The target is an N-terminal E2 ubiquitin-conjugating enzyme from Protostomia, possibly a single domain of it: MCKVIKKRLQKELMSLIKEPPPGVTVDAESVSQNLSQWIVNIDGVEGTLYEGEHFQLSFKFNNRYPFDSPEVVFIGPNIPIHPHIYSNGHICLSILTDDWSPALSVQSVCLSISSMLSSCREKKRPPDNTIYVKTCKKNPKETKWWYHDDSV

The starting design is a 69-residue minibinder: GPPPSVRDALIAIKLIRRDFDDPEVKRAASDLIDLIERENPSPSLYNRPISPEAYRRMDQLQDLADRLN

Backbone model:
Amino acid sequence: MCKVIKKRLQKELMSLIKEPPPGVTVDAESVSQNLSQWIVNIDGVEGTLYEGEHFQLSFKFNNRYPFDSPEVVFIGPNIPIHPHIYSNGHICLSILTDDWSPALSVQSVCLSISSMLSSCREKKRPPDNTIYVKTCKKNPKETKWWYHDDSV
Amino acid sequence: GPPPSVRDALIAIKLIRRDFDDPEVKRAASDLIDLIERENPSPSLYNRPISPEAYRRMDQLQDLADRLN
């Protein structure tokens, strides 16, 4: 990992532990041992449909970060049931693909995902979940998304 | 939310000190590590949150690292 990317991710680690989004934690020791992949814990916020639930995100960074977005997926035994989250952990969120900007960060992505979970009014999978899971690429960044309108 | 634990803060600050070449960043990081270790002289204290002063100086270190980038 080159020095520029390493410096960026170290500053992001400091920001994340200093001012974490609600319910977001990371093991700083684990990140320090492998900056190219972060495991971030996301807890459901009190008063939301996800209160008391615990999730894990995997962030993977390539050699063009922060100009390329991180690969971000839910992992582990508990993948949230949400209209924009597939059962394989893939996340339909525009900032992870077309709307990514180097001004965004792990902290801002975690905030967006926590906000997306907290705003959920009904736990259900995307309507195309079965087809998507059978046909999708392993890396969700290679998927051309047709983003769902959730104006309810 | 609560401040970071002593353990997490030290790990993050030591990474900054290690990999930033700027002498002002390295000195600020070293001074902050010294403060935190002085306030928390035993590893049994490392699960506690850092002090308000240490938290404020993390903010200053972060601003410094961003400004000299």
């Amino acid at each position: 990992m080159c020095k520029v990317i390493k410096k960026r991710l170290q500053k992001e680690l400091m920001s994340l532990i200093k001012e974490p989004p609600p319910g977001v934690t990371v093991d700083a020791e684990s990140v320090s041992q492998n900056l190219s992949q972060w495991i971030v814990n996301i807890d459901g916020v009190e008063g939301t449909l996800y209160e008391g639930e615990h999730f894990q995100l995997s962030f993977k960074f390539n050699n063009r970060y922060p100009f390329d977005s991180p690969e971000v997926v839910f992992i582990g035994p508990n993948i949230p049931i949400h209209p924009h989250i597939y059962s394989n952990g893939h996340i339909c969120l525009s900032i992870l693909t077309d709307d990514w900007s180097p001004a965004l960060s792990v902290q801002s992505v975690c905030l967006s995902i926590s906000s997306m979970l907290s705003s959920c009014r009904e736990k259900k999978r995307p309507p195309d979940n079965t087809i998507y899971v059978k046909t999708c690429k392993k890396n969700p960044k290679e998927t051309k998304w047709w983003y769902h309108d959730d104006s309810v | 939310g609560p401040p970071p634990s002593v353990r997490d803060a030290l790990i993050a600050i030591k990474l900054i000190r290690r990999d930033f070449d700027d002498p002002e960043v390295k000195r600020a990081a070293s001074d902050l590590i010294d403060l935190i270790e002085r306030e928390n002289p035993s590893p049994s204290l490392y699960n506690r949150p850092i002090s308000p002063e240490a938290y404020r100086r993390m903010d200053q270190l972060q601003d410094l690292a961003d400004r000299l980038n």

The site is mostly helical. One stretch of the target offers hydrophobic Leu13, Met14 and Ile17 among polar Gln10 and Ser15 and several lysines, while another contributes Ala28, Glu29 and Ser32. The binder meets them with helices 1 and 3 and two loop residues.

All structures and binding changes here are computed predictions, not measurements. Each mutant is compared with its parent, the best design so far.

## Alanine 12 to tryptophan

Ala12, in binder helix 1, rests against target Met14. How would you describe the impact of tryptophan here on binding?

Negative, the prediction suggests. No reliable bound arrangement emerges, perhaps because the indole ring is too large for the space beside the target helix.

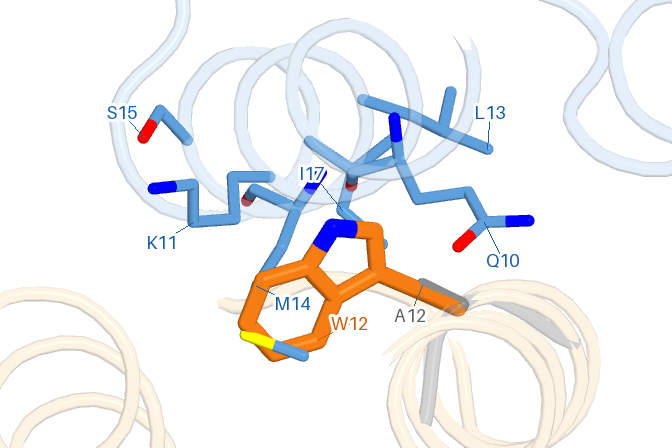
Alanine 12 to tryptophan is overlaid on the parent's pose near target Leu13, Met14 and Ile17, with the old side chain gray, the new one orange and target residues blue. Here and below, any dashes link polar atoms that lie close in one sampled model; the text follows the consensus of the predictions, so the two can differ.

## Aspartate 59 to asparagine

In binder helix 3, Asp59 forms a salt bridge with target Lys18 but lies near the like-charged Glu19. Is complex formation favoured or disfavoured by asparagine?

Neither; predicted formation is about the same, and the parent stays. Asn59 touches and hydrogen-bonds to target Lys18. Relief from repulsion may offset the lost salt bridge, though contacts also shift elsewhere.

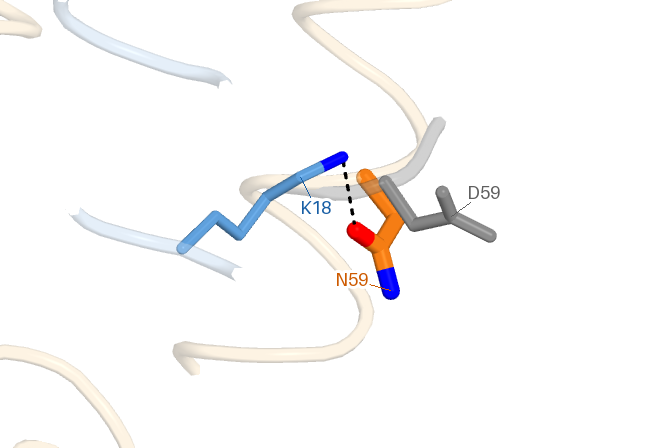
Aspartate 59 to asparagine is shown beside target Lys18.

## Proline 4 to valine

The binder's loop residue Pro4 lies against target Ile17 and Lys18. Would swapping the parent for the valine mutant improve our hit?

No, it is a predicted setback, with no dependable placement on the target. Proline's ring may hold the loop in a shape that fits this surface.

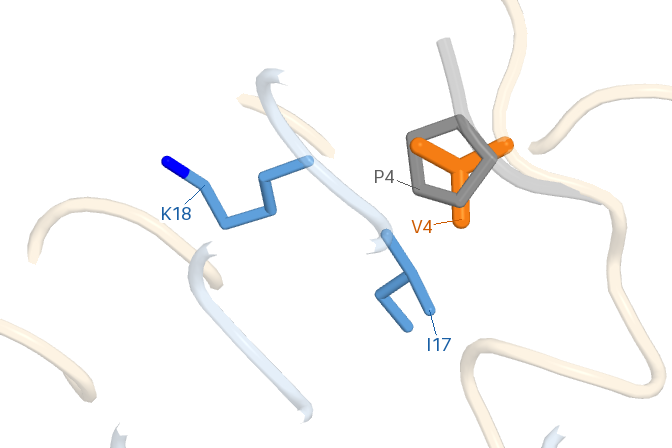
Proline 4 to valine is shown with target Ile17 and Lys18.

## Isoleucine 11 to serine

Ile11, in binder helix 1, contacts target Ala28 and Glu29. What consequence does serine have for binding?

Binding is expected to weaken. The modelled complex is uncertain, but small, polar serine probably cannot cover the surface that isoleucine does.

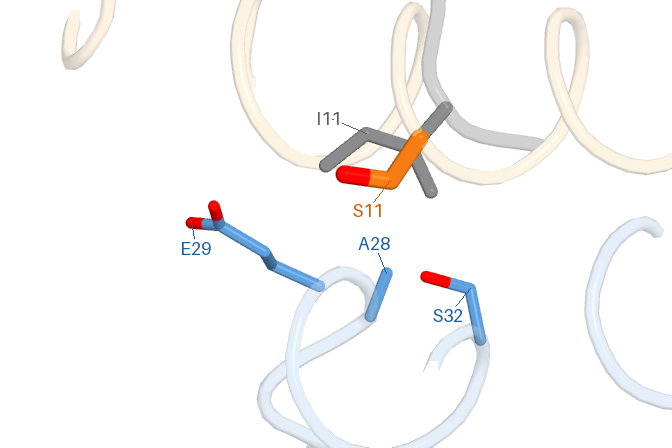
Isoleucine 11 to serine is shown with target Ala28, Glu29 and Ser32.

## Isoleucine 11 to leucine

The same binder Ile11, against target Ala28 and Glu29, now becomes its isomer leucine. Does this mutant lose affinity?

Yes, predicted affinity falls, and no convincing pose is found. Since leucine and serine both fall short, isoleucine's branching pattern seems to matter beyond its hydrophobicity.

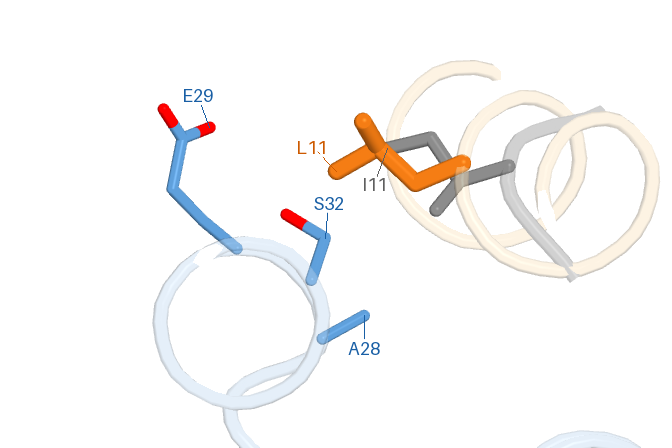
Isoleucine 11 to leucine is shown with target Ala28, Glu29 and Ser32.

## Leucine 61 to tyrosine

Leu61, in binder helix 3, only grazes target Met14. Is the tyrosine mutant a worse binder than the parent?

Yes, it is predicted to bind far worse, and its position on the target is unresolved. So light a contact hardly explains the loss; the larger ring may disturb the binder's own packing.

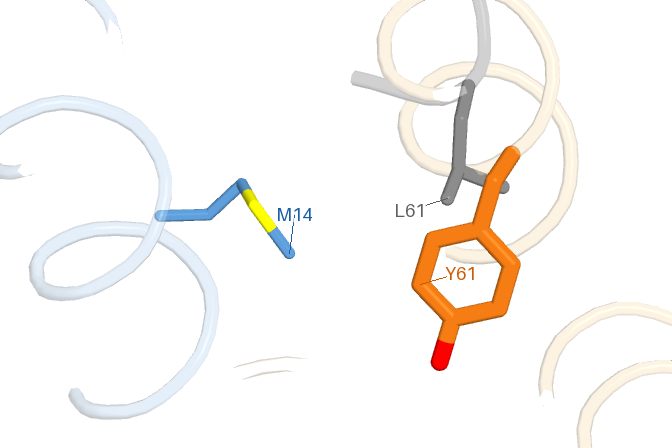
Leucine 61 to tyrosine is shown beside target Met14.

## Glutamine 60 to glutamate

Gln60, in binder helix 3, has no lasting contact with the target. How would you describe the impact of glutamate here?

Negligible, by the prediction, so the parent is retained. Glu60 also stays clear of the target, presumably too far from its lysines for the new charge to help.

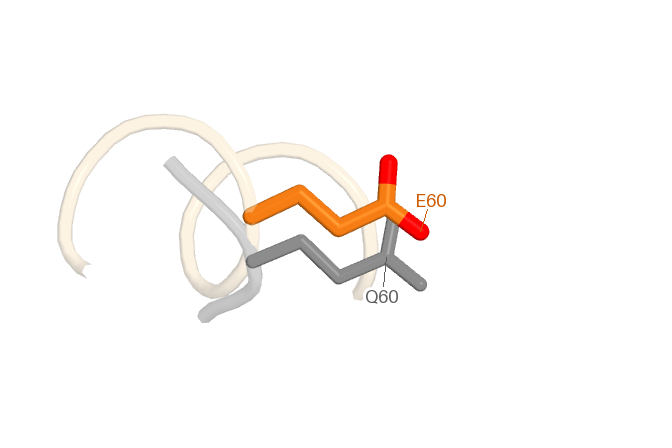
Glutamine 60 to glutamate is shown with no target residue near enough to draw.

## Glutamine 62 to alanine

Gln62, in binder helix 3, hydrogen-bonds to target Ser15. Is complex formation favoured or disfavoured by alanine?

Disfavoured in the model, which settles on no trustworthy complex. A methyl side chain cannot make that hydrogen bond, a plausible cause of the loss.

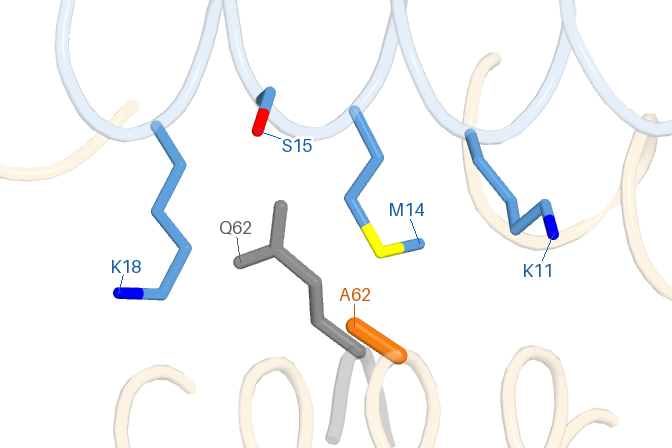
Glutamine 62 to alanine is shown with target Met14, Ser15 and Lys18.

## Phenylalanine 20 to isoleucine

Phe20, in a binder loop, leans on target Lys7 and Lys11. Would trading the parent for the isoleucine mutant improve our hit?

No, it is a large predicted setback, and the bound pose is uncertain. A broad ring probably covers the lysines' hydrocarbon stems better than a shorter, branched chain can.

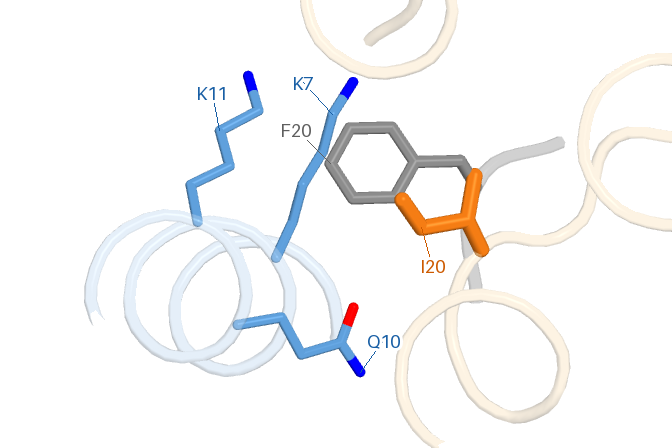
Phenylalanine 20 to isoleucine is shown with target Lys7, Gln10 and Lys11.

## Proline 4 to glutamate

Binder Pro4 touches target Ile17 and the positively charged Lys18. What does a replacement with glutamate do to binding?

Predicted binding becomes much weaker, with no well-defined complex. As with valine, the ring's constraint is gone, and a charge beside the target's hydrophobic Ile17 may add to the cost.

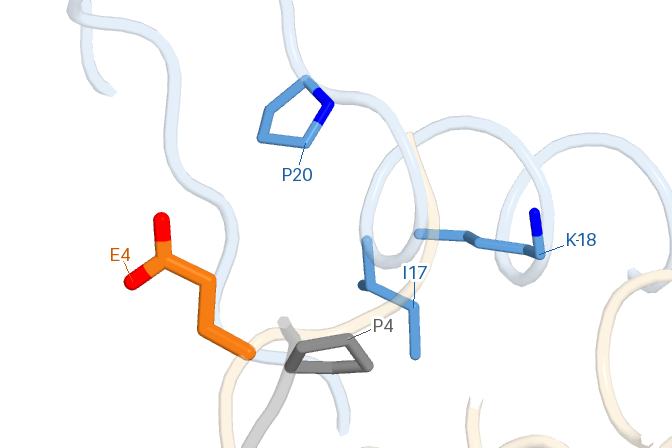
Proline 4 to glutamate is overlaid on the parent's pose near target Ile17, Lys18 and Pro20.

## Alanine 65 to leucine

Ala65, in binder helix 3, sits against target Lys11. Does the leucine mutant lose affinity?

No, it gains a great deal of predicted affinity and becomes the parent. Leu65 keeps the contact and adds a backbone hydrogen bond to target Lys11, while binder Asp66 loses its salt bridge to that lysine. Fuller coverage of the lysine's stem is a likely source of the gain.

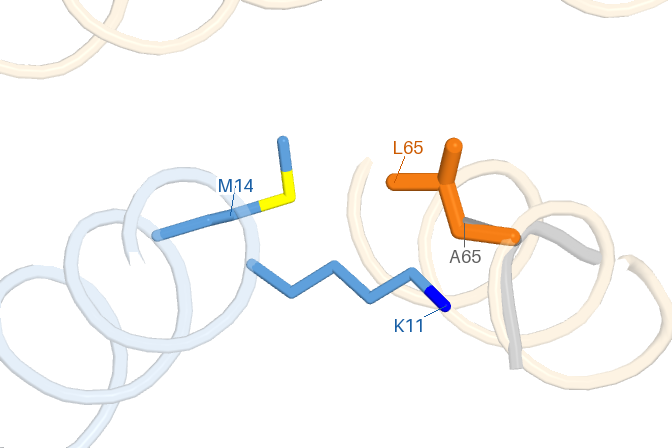
Alanine 65 to leucine is shown with target Lys11 and Met14.

## Leucine 15 to isoleucine

Leu15, in binder helix 1, spans target Gln10 and Ser32. Is the isoleucine mutant a worse binder than the parent?

Yes, its computed binding is far worse. Ile15 keeps target Ser32 but trades Gln10 for Val31. Binder Asp19 also loses its hold on target Gln10, and binder Phe20 leaves target Lys11. Branching nearer the backbone appears to shift this end of the helix.

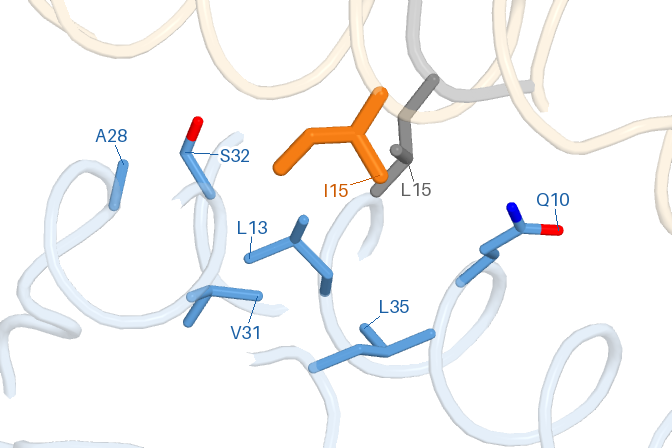
Leucine 15 to isoleucine is shown with target Gln10, Val31 and Ser32.

## Glutamine 62 to isoleucine

In this parent, binder Gln62 touches target Met14 and Lys18 and hydrogen-bonds to Ser15. How would you describe the impact of isoleucine?

Strongly negative, according to the model. Ile62 still touches target Met14 and Lys18, but the bond to Ser15 is gone. Together with the alanine result, this suggests that nonpolar contact cannot substitute for that bond.

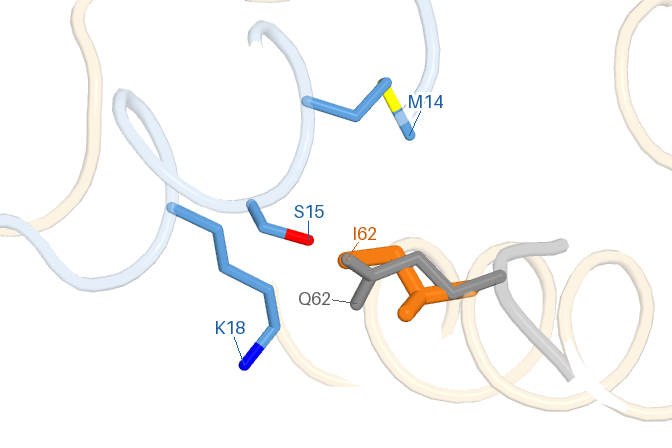
Glutamine 62 to isoleucine is shown with target Met14, Ser15 and Lys18.

## Alanine 12 to valine

Binder Ala12 now contacts target Leu13 and Met14. Is complex formation favoured or disfavoured by valine?

Favoured in the prediction, and the replacement is carried forward alongside Leu65. Val12 keeps both contacts and also reaches target Ile17. It seems to fill a hydrophobic space that alanine underfills and tryptophan overcrowds.

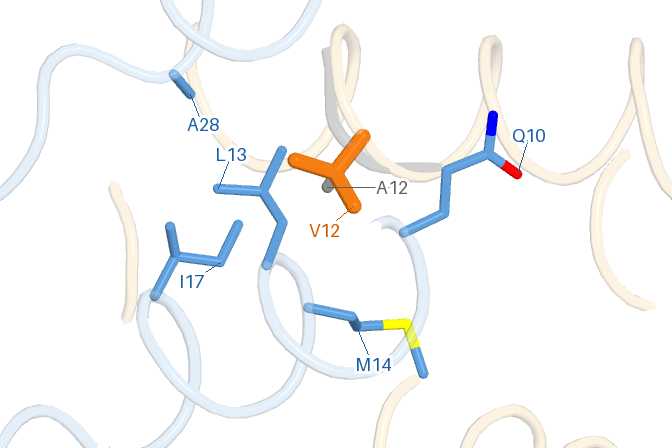
Alanine 12 to valine is shown with target Leu13, Met14 and Ile17.

## Aspartate 59 to glutamate

Binder Asp59 still pairs with target Lys18, close to target Glu19. Would swapping the parent for the glutamate mutant improve our hit?

No, it is predicted to be a lateral change and is not kept. Glu59 retains both the salt bridge and the like-charged neighbour, so its extra length apparently leaves the balance unchanged.

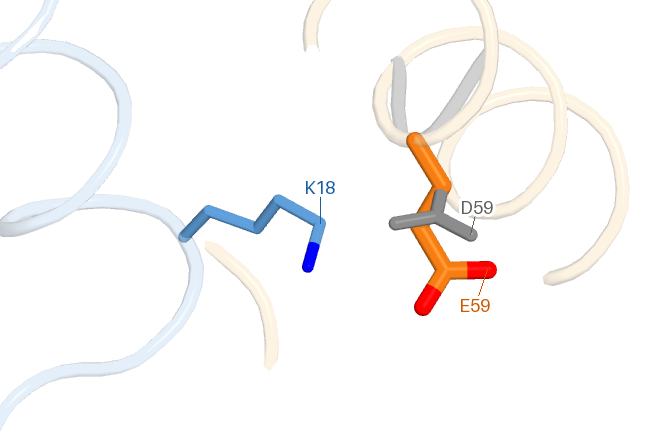
Aspartate 59 to glutamate is shown beside target Lys18.

## Arginine 67 to asparagine

Arg67, in binder helix 3, makes no persistent target contact. What consequence does asparagine have for binding?

Modelled binding becomes stronger, and this mutant is the new parent. Asn67 makes no persistent contact either, so contacts do not explain the gain. Carrying less positive charge toward a lysine-rich site is one possibility.

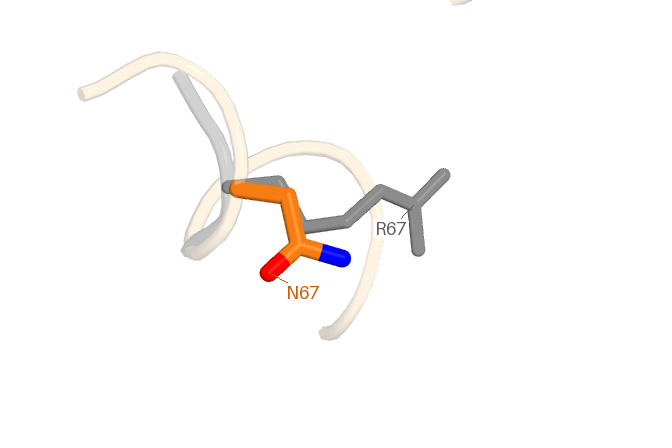
Arginine 67 to asparagine is shown with no target residue near enough to draw.

## Leucine 65 to isoleucine

Binder Leu65 lies against target Lys11. Does the isoleucine mutant lose affinity?

Yes, computed affinity drops. Ile65 still touches target Lys11 and makes a backbone hydrogen bond to it. New polar contacts appear elsewhere, while binder Pro4 leaves target Lys18. Leucine's advantage therefore probably lies in its shape or its suitability for a helix, more than in a backbone bond.

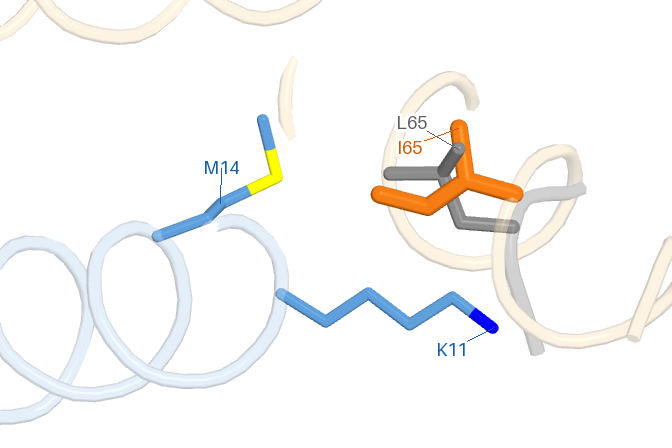
Leucine 65 to isoleucine is shown with target Lys11 and Met14.

## Glutamine 62 to arginine

Binder Gln62 rests on target Met14 and hydrogen-bonds to Ser15. Is the arginine mutant a worse binder than the parent?

No, it is expected to bind about the same, and the parent stays. Arg62 preserves both interactions, supporting the idea that the hydrogen bond matters. Its new salt bridge with target Glu19 may be offset by repulsion from target Lys18.

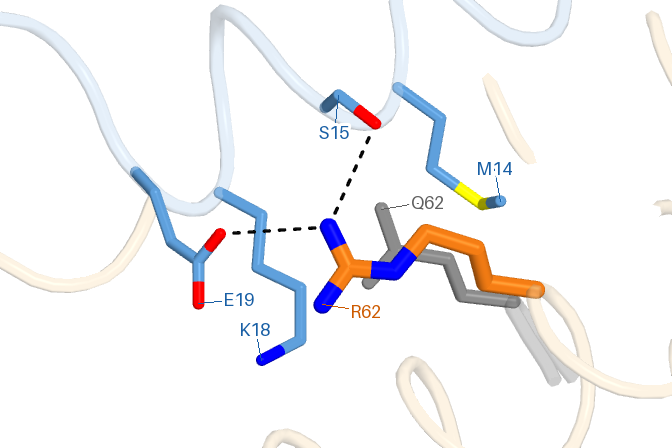
Glutamine 62 to arginine is shown with target Met14, Ser15, Lys18 and Glu19.

## Phenylalanine 20 to valine

Binder Phe20 continues to cover target Lys7 and Lys11. How would you describe the impact of valine?

Strongly negative, the model indicates. Val20 leaves both lysines and merely brushes target Gln10. Binder Leu15 loses its contact with that glutamine, binder Asp19 loses its hydrogen bond to it, and binder Val12 parts from target Met14. As the isoleucine mutant also suggests, the ring may anchor this end of the interface.

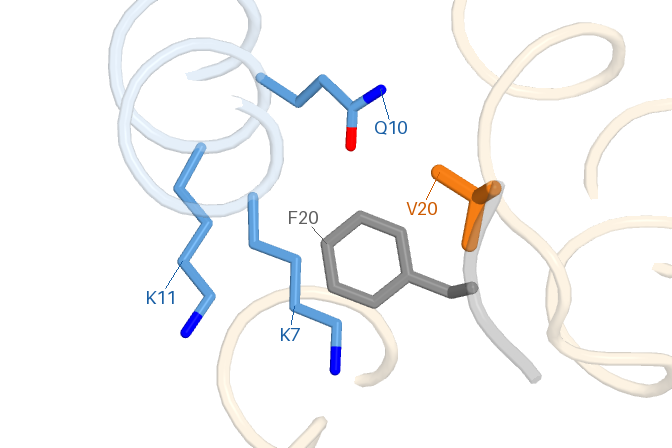
Phenylalanine 20 to valine is shown with target Lys7, Gln10 and Lys11.

## What this target wants

The best design combines alanine 65 to leucine, alanine 12 to valine and arginine 67 to asparagine. It is predicted to bind far better than the start, through a confidently modelled interface.

Its sequence is: GPPPSVRDALIVIKLIRRDFDDPEVKRAASDLIDLIERENPSPSLYNRPISPEAYRRMDQLQDLLDNLN

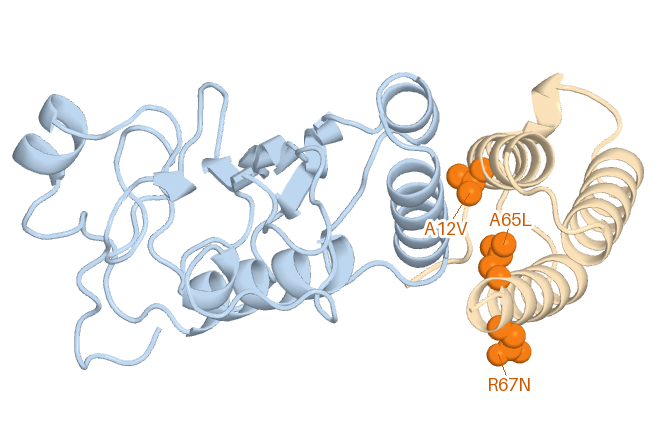
The final complex shows the target in pale blue and the binder in pale orange, with side chains that differ from the start as orange spheres.

The predictions favour closely fitted nonpolar side chains on the binder: Val12 against target Leu13, Met14 and Ile17, Leu65 against target Lys11, and aromatic Phe20 across target Lys7 and Lys11. They also favour keeping binder Pro4 on target Ile17 and Lys18, binder Ile11 on target Ala28 and Glu29, and binder Leu15 between target Gln10 and Ser32.

Among the binder's polar positions, 62 appears to need a side chain that can hydrogen-bond to target Ser15, as glutamine and arginine do. Position 59 accepts aspartate, glutamate or asparagine beside target Lys18. Away from the contacts, position 60 tolerates glutamate, and 67 does better with asparagine than arginine.

The predictions argue against tryptophan at binder position 12, tyrosine at 61, nonpolar residues at 62, and giving up the rings at 4 and 20. They also warn against treating leucine and isoleucine as interchangeable, since that exchange weakens modelled binding at positions 11, 15 and 65.